# Mutations at the interface of a designed minibinder

The target was an AMP-binding enzyme C-terminal domain-containing protein.

Target sequence: MGRGKDMIISGGLNVYPKEVEDVMDNMEIVKESAVVAAPHPDFGEAVVAVVVKSRSAEKMDDEEFKKKIVAECKKELANYKIPKKVFVLKELPRNAMGKVQKKQLRDEYKNLFAEK

Starting binder sequence: MSRKEILRKMARVATRAIKILRELGMDEEFVEEVMGALHIATGENYTEEELERVKEKSKEFIEVLREYGEKYGDENLKRYYEEYKKLYEELLQ

Predicted complex (target, then binder):
């Protein structure tokens, strides 16, 4: 039994997406979340969060929403697990079976931290 | 070199060093604290307190790099010690 494909190694330290997702998913303002790795020149991989607002936060400014996400993560998680970038989407991408398409998200963000 | 670039380079060196240190049995809590501080200080927004935390943890980390490089005769850790110490000194300026 090897490490799951979903595990993130950031700065040489293991980050499990579910732990981060659970923190965000427990927030009243969050409908659902997905956490993926993106390549990072300094850390190897970085934690990236994709979050969908709940109905109670539907009209909240995106930047204020992101600040609340980061603040909650800082409160509940060790600092190296805190998302380095948060994106707000209307919905998570899913396949015909209803599974979140994390590969699609990883592909979308593969150059997010690339050096120019 | 800007503060942002210094901090990013420190994070890069620390990442490489921590991989080796973990293989050598370094205390997980310590390496998590060092890397955690660097993760925060390389984000979009950090406070002066968070920057001071980097400086505090870096001082401790430098000594660990020196000790482990010598104890295990690890040439990469010795190189990372020199690189990180130089960056730390630049950060203090």
């Amino acid at each position: 039994m090897g490490r799951g494909k979903d595990m993130i190694i950031s700065g040489g330290l293991n980050v499990y997406p579910k732990e981060v997702e659970d923190v965000m998913d427990n927030m009243e303002i969050v409908k659902e979340s997905a956490v993926v790795a993106a390549p990072h020149p300094d850390f190897g991989e970085a934690v990236v969060a994709v979050v969908v607002k709940s109905r109670s936060a539907e009209k909240m400014d995106d930047e204020e929403f992101k600040k609340k996400i980061v603040a909650e993560c800082k409160k509940e998680l060790a600092n190296y697990k805190i998302p380095k970038k948060v994106f707000v989407l209307k919905e998570l991408p899913r396949n015909a079976m209803g599974k979140v398409q994390k590969k699609q998200l990883r592909d979308e963000y593969k150059n997010l931290f690339a050096e120019k | 070199m800007s503060r942002k670039e210094i901090l990013r380079k420190m994070a890069r060196v620390a990442t490489r060093a921590i991989k080796i240190l973990r293989e050598l049995g370094m205390d997980e809590e310590f390496v998590e604290e060092v890397m955690g501080a660097l993760h925060i200080a390389t984000g979009e927004n950090y406070t002066e307190e968070e920057l001071e935390r980097v400086k505090e943890k870096s001082k401790e980390f430098i000594e660990v790099l020196r000790e482990y490089g010598e104890k295990y005769g690890d040439e990469n850790l010795k190189r990372y010690y020199e690189e990180y110490k130089k960056l730390y000194e630049e950060l203090l300026q």

All structures and effects described here were computed, by comparing predicted interfaces, and none was measured.

## Binder contacts with Phe43 and Tyr80

The first mutant changed Leu38 to Met and Thr42 to Leu in helix 2 of the binder. Leu38 only grazed the target's Phe43, while Thr42 lay against that ring and hydrogen-bonded to the target's Lys84. The predicted consequence for complex formation was a large loss relative to the starting design, which served as the reference. No reliable binding arrangement emerged. Leucine cannot form the threonine's hydrogen bond, but either mutation could have been responsible.

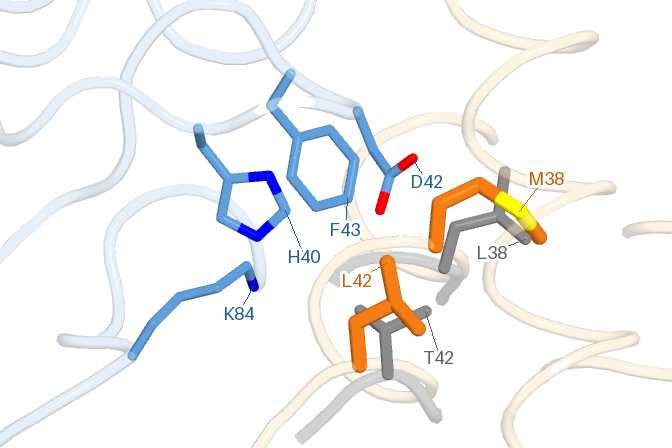
Thr42 to Leu and Leu38 to Met near the target's Asp42, Phe43 and Lys84, with old side chains in gray, new ones in orange and target residues in blue. Each close-up shows one of several predicted models, with close polar atoms joined by dashes; the discussion ignores those that don't recur across predictions.

The second mutant changed only Thr42 to Val, at the same contact with the target's Phe43 and Lys84. With valine introduced, the predicted affinity fell sharply, and the binder again could not be placed with confidence. Valine has nearly the shape of threonine but no hydroxyl, which suggested that the bond to Lys84 mattered in the setting of the starting design.

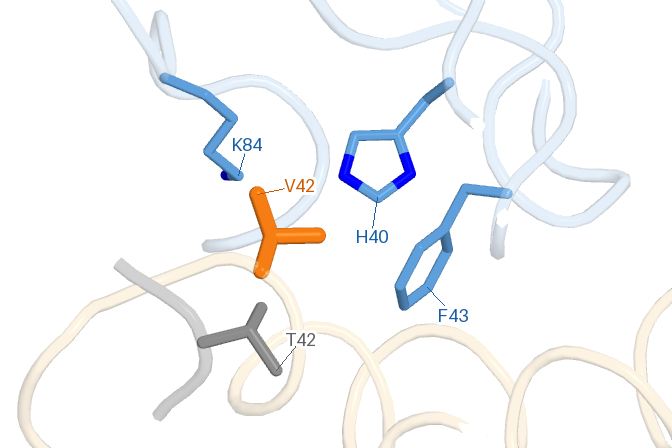
Thr42 to Val beside the target's His40, Phe43 and Lys84.

Next, Arg8 to Met was combined with Glu32 to Arg. Arg8, in binder helix 1, formed salt bridges with the target's Asp42 and Glu115. Glu32, in helix 2, rested against the target's Leu13 and Tyr80 and hydrogen-bonded to the tyrosine. Against the reference, this mutant likely lost heavily on binding. Its pose was uncertain, perhaps because one mutation removed a charge suited to the acidic patch while the other reversed the charge beside Tyr80.

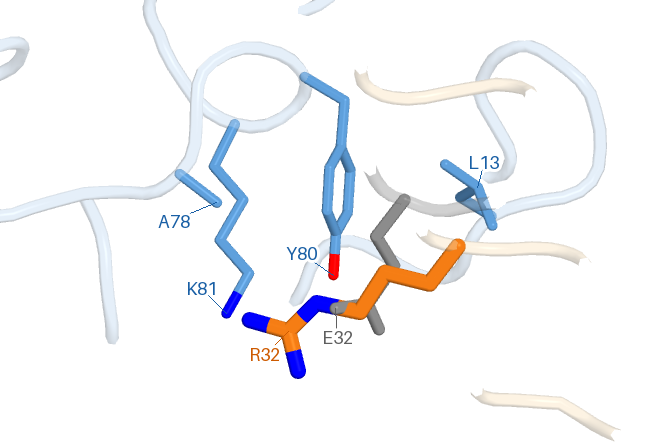
Glu32 to Arg near the target's Leu13, Tyr80 and Lys81.

The fourth mutant carried Glu32 to Lys and His39 to Phe. Binder His39, in helix 2, contacted the target's Phe43 and Tyr80 and made hydrogen bonds to Ser10 and, through backbone, to Lys84. The computed effect on complex formation was a large loss. Lys32 still touched Leu13 and Tyr80, and Phe39 lay among Phe43, Asn79, Tyr80 and Lys84, but neither hydrogen-bonded. Binder Thr42 also lost its bond to Lys84. New contacts from binder Arg22 to the target's Asn14, and from binder Val31 to Leu13, apparently did not compensate.

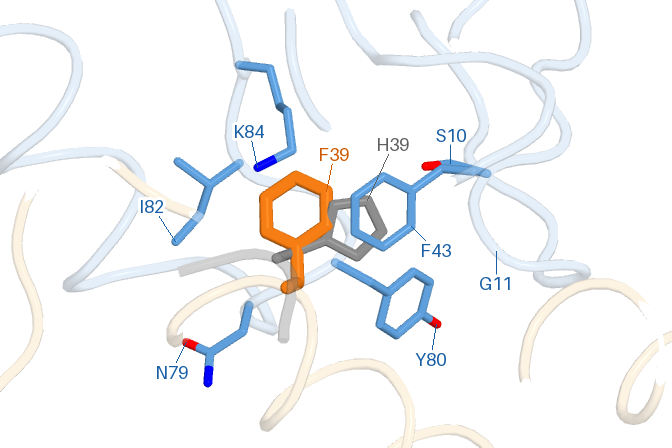
His39 to Phe among the target's Ser10, Phe43, Asn79, Tyr80 and Lys84.

Ile18 to Gln was then paired with Ile40 to Ser. Ile18, in binder helix 1, lightly touched the target's Gly11 and Leu13, and Ile40, in helix 2, sat against the target's Asn79. With these mutations introduced, the modelled affinity dropped steeply. Gln18 hydrogen-bonded to the Gly11 backbone, but Ser40 hardly reached Asn79, and binder Glu32 lost its bond to Tyr80. Trading nonpolar side chains for polar ones seemed a poor exchange, although the two effects were not separated.

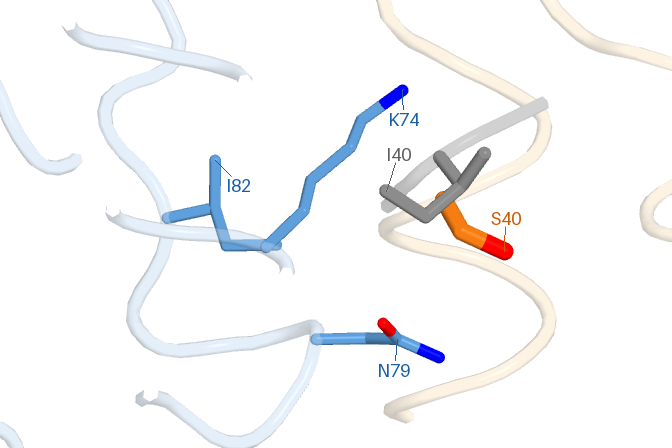
Ile40 to Ser beside the target's Lys74, Asn79 and Ile82.

The sixth mutant changed Glu32 to Leu, again at the contact with the target's Leu13 and Tyr80. It was predicted to bind far less well than the reference, and gave no dependable pose. Leucine might seem a good neighbour for these residues, but it cannot accept a hydrogen bond from the tyrosine hydroxyl. This single mutation implied that nonpolar contact could not stand in for the glutamate.

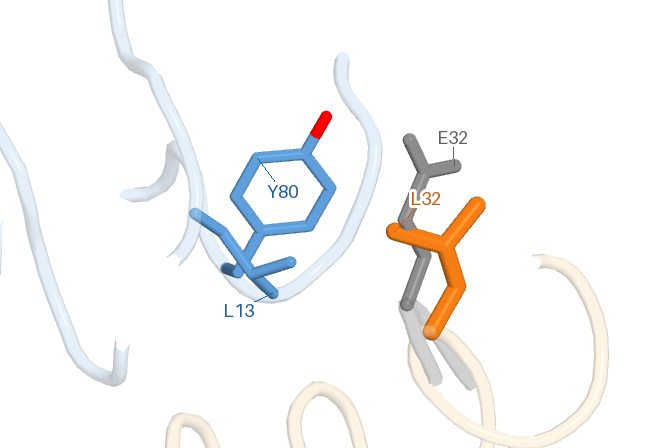
Glu32 to Leu next to the target's Leu13 and Tyr80.

## The binder loop and the surface from Asp42 to Gly12

In the loop after binder helix 2, Gly43 was changed to Ala and Glu44 to Arg. The glycine brushed the target's Lys84, and the glutamate formed a salt bridge with the target's Lys85. The predicted result for complex formation was a large loss, with no well-defined pose. Arginine would bring positive charge toward these lysines, and alanine may have restricted a turn that needed glycine's flexibility.

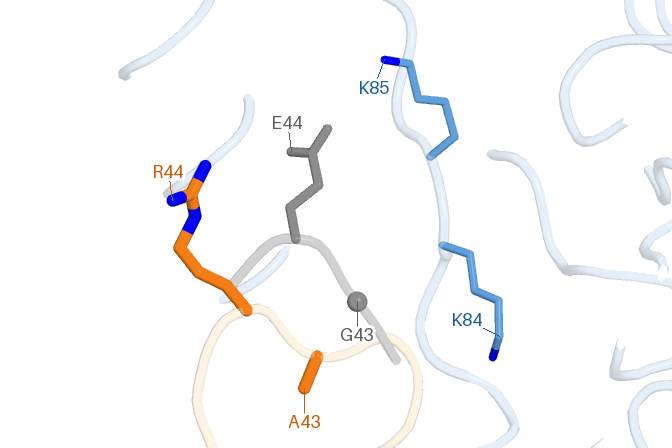
Glu44 to Arg and Gly43 to Ala beside the target's Lys84 and Lys85.

The eighth mutant changed Arg8 to Gln and Arg12 to Glu. Both arginines projected from binder helix 1 and formed salt bridges with the target's Asp42 and Glu115. With the pair replaced, the expected affinity fell a long way, and no trustworthy complex was obtained. The probable cause was electrostatic, since a positive surface facing the acidic patch had become negative.

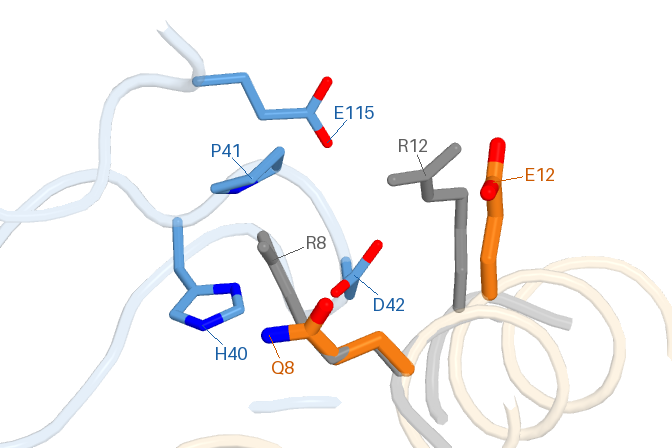
Arg12 to Glu and Arg8 to Gln near the target's Pro41, Asp42 and Glu115.

Thr15 to Tyr was tested together with Leu38 to Met. Thr15, in binder helix 1, touched the target's Gly11 and Phe43 and hydrogen-bonded to the backbone of Asp42, while Leu38 lay at the edge of Phe43. Against the reference, this mutant likely lost on binding. Tyr15 extended to the target's Gly12 and bonded to that backbone instead, and Met38 met Phe43 more fully. However, binder Arg8 and Arg12 no longer lay closely against Asp42, and binder Glu32 lost its bond to Tyr80. The added bulk may have shifted the helices.

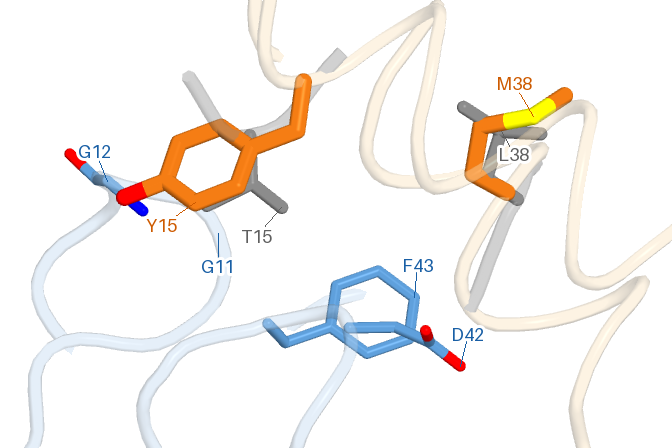
Thr15 to Tyr and Leu38 to Met near the target's Gly11, Gly12, Asp42 and Phe43.

The tenth mutant combined His39 to Met with Thr42 to Val. Both original residues touched the target's Phe43 and hydrogen-bonded to Lys84, and His39 also engaged Ser10 and Tyr80. The computed consequence for complex formation was a gain, and this mutant became the reference. Met39 fitted against Ser10, Phe43, Tyr80 and Lys84, and Val42 remained on Phe43. Binder Ile18 gained contact with the target's Leu13, and binder Arg22 bonded to Asn14. Because Val42 alone had been unfavorable, Met39 made the difference in this background. Its flexible, nonpolar chain may have seated well enough against the aromatic rings to make the hydrogen bonds dispensable.

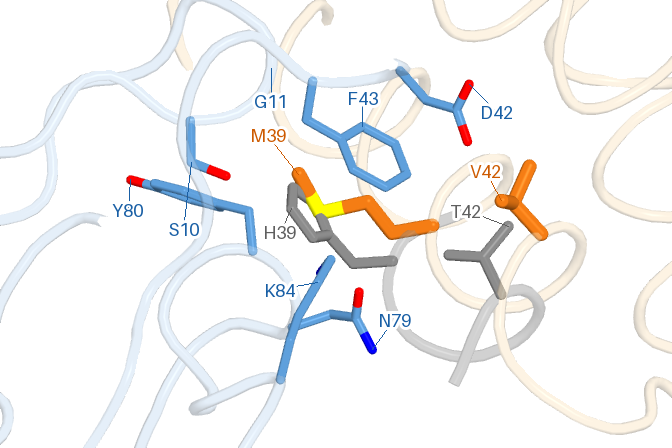
His39 to Met and Thr42 to Val among the target's Ser10, Phe43, Tyr80 and Lys84.

Lys19, in binder helix 1, lay against the target's Gly12 and was changed to Met. With methionine introduced, the predicted affinity rose, and the mutation was carried into the reference. Met19 touched the same glycine, so the contacts did not explain the gain. An uncharged chain may simply be easier to bury against a residue that offers only backbone.

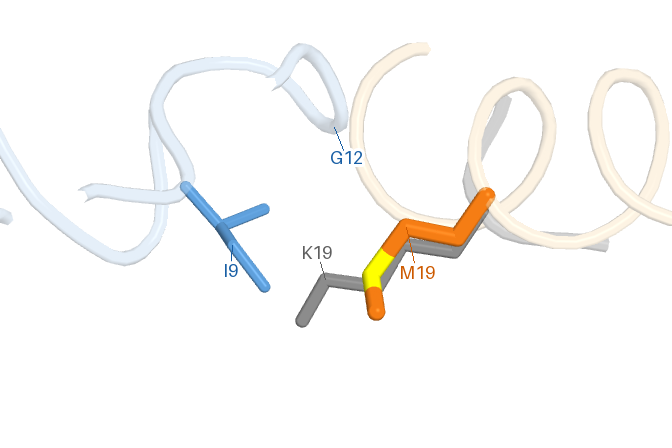
Lys19 to Met beside the target's Ile9 and Gly12.

## Around the target's Leu13 and the flanking polar sites

The twelfth mutant carried Arg12 to Lys and Glu32 to Gln. In the reference, binder Arg12 touched the target's Pro41 and formed a salt bridge with Asp42, while Glu32 kept its contacts with Leu13 and Tyr80. This mutant was predicted to bind much more weakly. Lys12 still touched Asp42 but lost the salt bridge and the Pro41 contact, whereas Gln32 preserved the glutamate's contacts, including the hydrogen bond. This pointed toward a need for arginine's broad guanidinium group, though the missing charge at position 32 may also have counted.

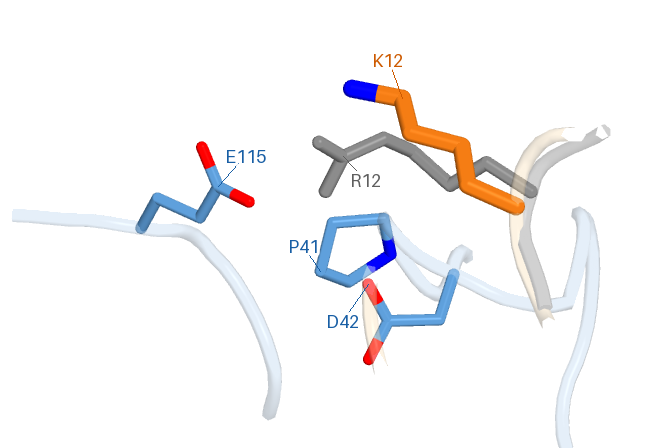
Arg12 to Lys near the target's Pro41, Asp42 and Glu115.

Ala17 to Ser, in binder helix 1, was paired with Glu28 to Leu, in helix 2. Neither original residue touched the target consistently. The modelled effect on complex formation was a gain, and both mutations entered the reference. Ser17 still made no stable contact, while Leu28 settled against the target's Leu13. This extension of the hydrophobic surface was the likelier explanation, although neither mutation was tested alone.

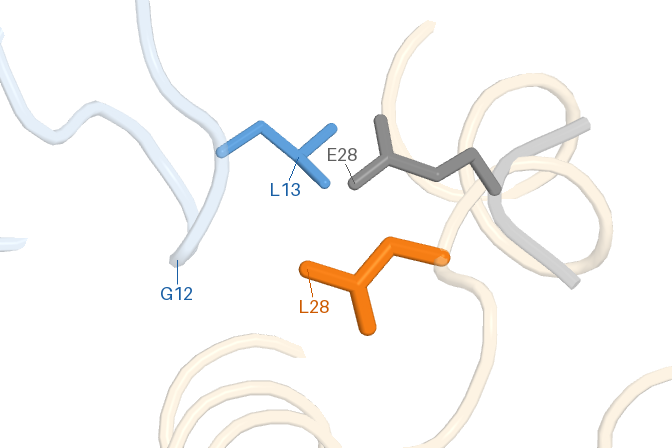
Glu28 to Leu beside the target's Gly12 and Leu13.

The next mutant changed Glu32 to Pro and Val42 to Met, at the binder's contacts with the target's Leu13 and Tyr80 and with Phe43, respectively. With these introduced, the computed affinity fell. Met42 reached the target's Asp42 as well as Phe43, but Pro32 made no lasting contact with the target. Proline removed the bond to Tyr80 and may also have distorted helix 2.

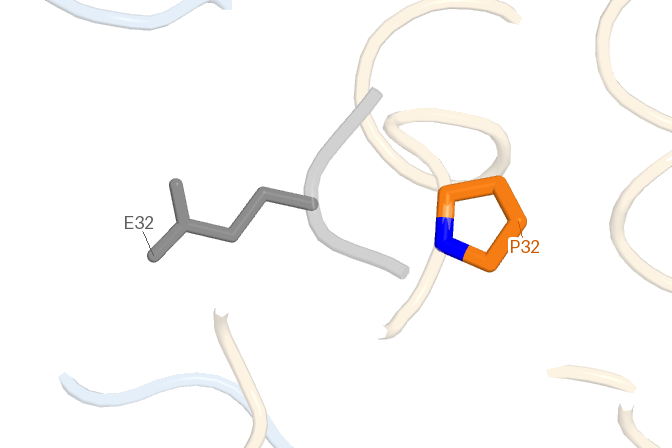
Glu32 to Pro, with the old binder laid onto the new pose and no target residue close enough to draw.

Glu32 to Met was then combined with Ile40 to Asn. The glutamate had hydrogen-bonded to the target's Tyr80, and the isoleucine had rested against Asn79. Against the reference, the pair likely lost on binding. Met32 kept contact with Leu13 and Tyr80 without the hydrogen bond, while Asn40 replaced a nonpolar contact with a hydrogen bond to Asn79. That new bond apparently did not repay what was given up.

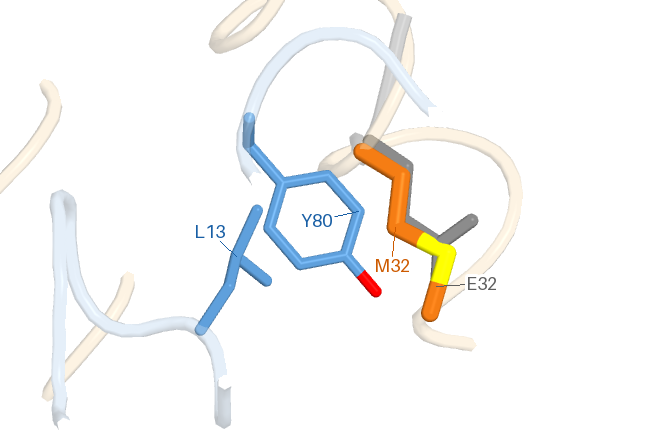
Glu32 to Met next to the target's Leu13 and Tyr80.

The sixteenth mutant changed Arg8 to Gly and Ile40 to Val. Arg8 had paired with the target's Asp42 and Glu115, and Ile40 had touched Asn79. The predicted outcome for complex formation was a loss. Val40 retained its contact, but Gly8 scarcely reached Asp42, and binder Leu28 came away from the target's Leu13. The missing salt bridges were the more plausible cause, perhaps compounded by glycine's tendency to loosen a helix.

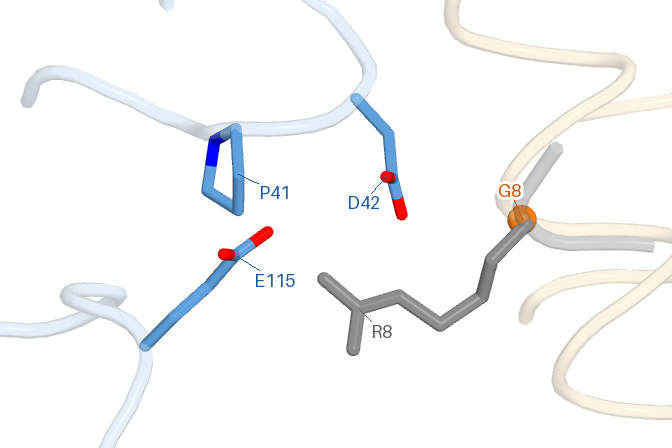
Arg8 to Gly near the target's Pro41, Asp42 and Glu115.

## The surface spanning Gly11 and Phe43

Met35 to Arg was introduced with Ile40 to Gly. Met35, in binder helix 2, lay against the target's Gly11, Leu13 and Phe43, and Ile40 against Asn79. With both replaced, the expected affinity fell sharply, and the binder's position could not be resolved. Arginine probably forced a charge into a nonpolar site, while glycine left no side chain to meet Asn79.

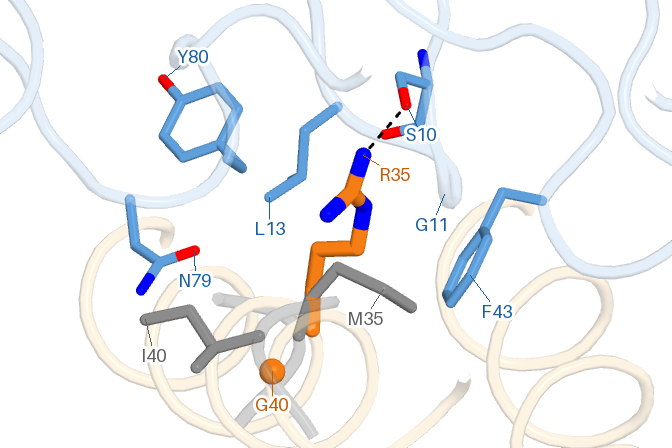
Met35 to Arg and Ile40 to Gly near the target's Gly11, Leu13, Phe43 and Asn79.

Binder Ile18, which now rested on the target's Gly12, was changed to Gln on its own. Against the reference, this mutant likely lost on binding by a wide margin. Gln18 again bonded to the Gly11 backbone, and the binder gained a salt bridge from Glu50 to the target's Lys74. However, binder Thr15 left Phe43, Met19 left Gly12, and Arg22 lost its bond to Asn14. Satisfying the polar amide may have pulled helix 1 out of its fit.

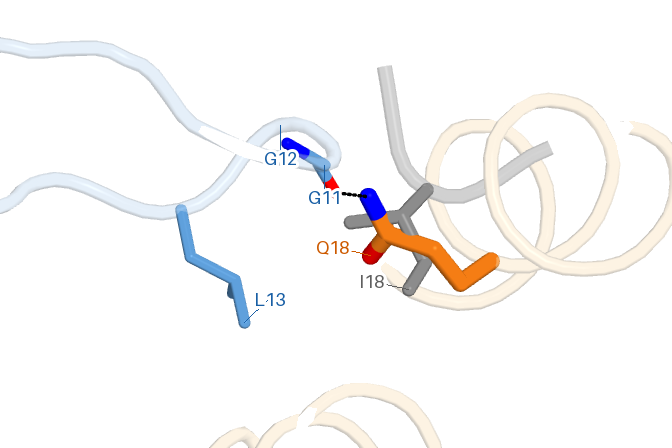
Ile18 to Gln beside the target's Gly11, Gly12 and Leu13.

The nineteenth mutant carried Leu28 to Ile and Val42 to Phe, at the binder's contacts with the target's Leu13 and Phe43, respectively. The computed consequence for complex formation was a large loss. Ile28 only skimmed Leu13, while Phe42 spread across the target's His40, Phe43, Ala46 and Lys84. Binder Met39 gained contact with Asn79 but left Ser10, and binder Ile40 lost Asn79. The large ring may have displaced helix 2, though its effect was not isolated.

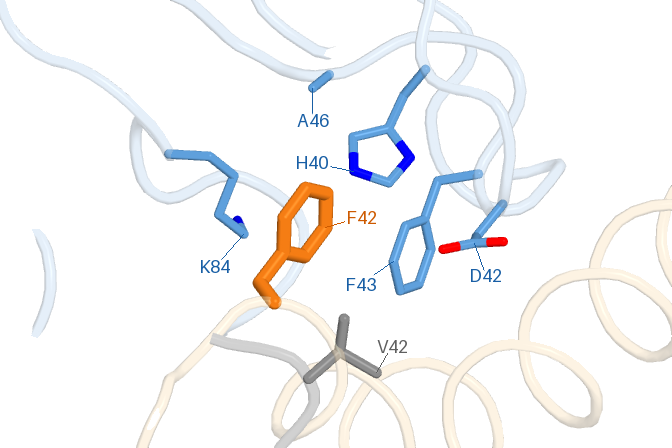
Val42 to Phe among the target's His40, Phe43, Ala46 and Lys84.

## The resulting interface

The best design was the thirteenth mutant, which differed from the start by Ala17 to Ser, Lys19 to Met, Glu28 to Leu, His39 to Met and Thr42 to Val. It was predicted to bind far better than the starting design, with a confidently modelled interface.

Final binder sequence: MSRKEILRKMARVATRSIMILRELGMDLEFVEEVMGALMIAVGENYTEEELERVKEKSKEFIEVLREYGEKYGDENLKRYYEEYKKLYEELLQ

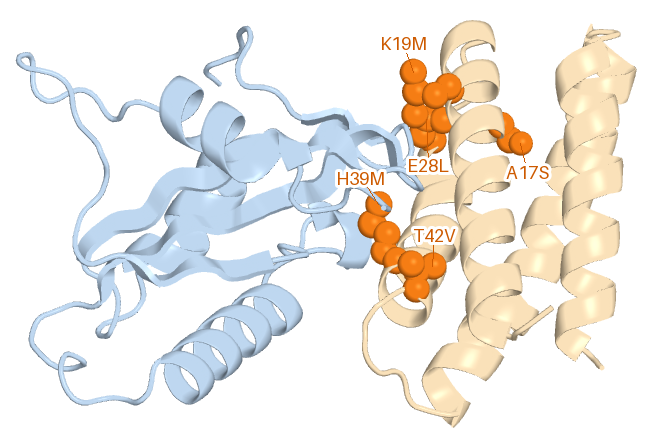
The whole final complex, with the target in pale blue, the binder in pale orange and the side chains that differ from the start as orange spheres.

The predictions favored a largely nonpolar centre flanked by specific polar contacts. Binder Ala11, Thr15, Met35, Met39 and Val42 surrounded the target's Phe43, with Val42 favored only alongside Met39. The target's Gly12 and Leu13 suited nonpolar side chains at binder positions 18, 19 and 28, and binder Ile40 covered Asn79. On the flanks, the predictions favored arginines at positions 8 and 12 facing the target's Asp42 and Glu115, and glutamate at position 32 bonded to Tyr80. Binder Thr15 and Arg22 added hydrogen bonds to the target's backbone, and Arg22 also bonded to Asn14.

The predictions disfavored glutamine at position 18 and every mutant that replaced Glu32 or either arginine at the acidic patch. With less certainty, because the mutations came in pairs, they also argued against aromatic bulk at positions 15, 39 and 42, positive charge at 35 or 44, and small or polar residues at 40. Added hydrogen bonds or wider contact were not favored when they came at the expense of the surrounding fit.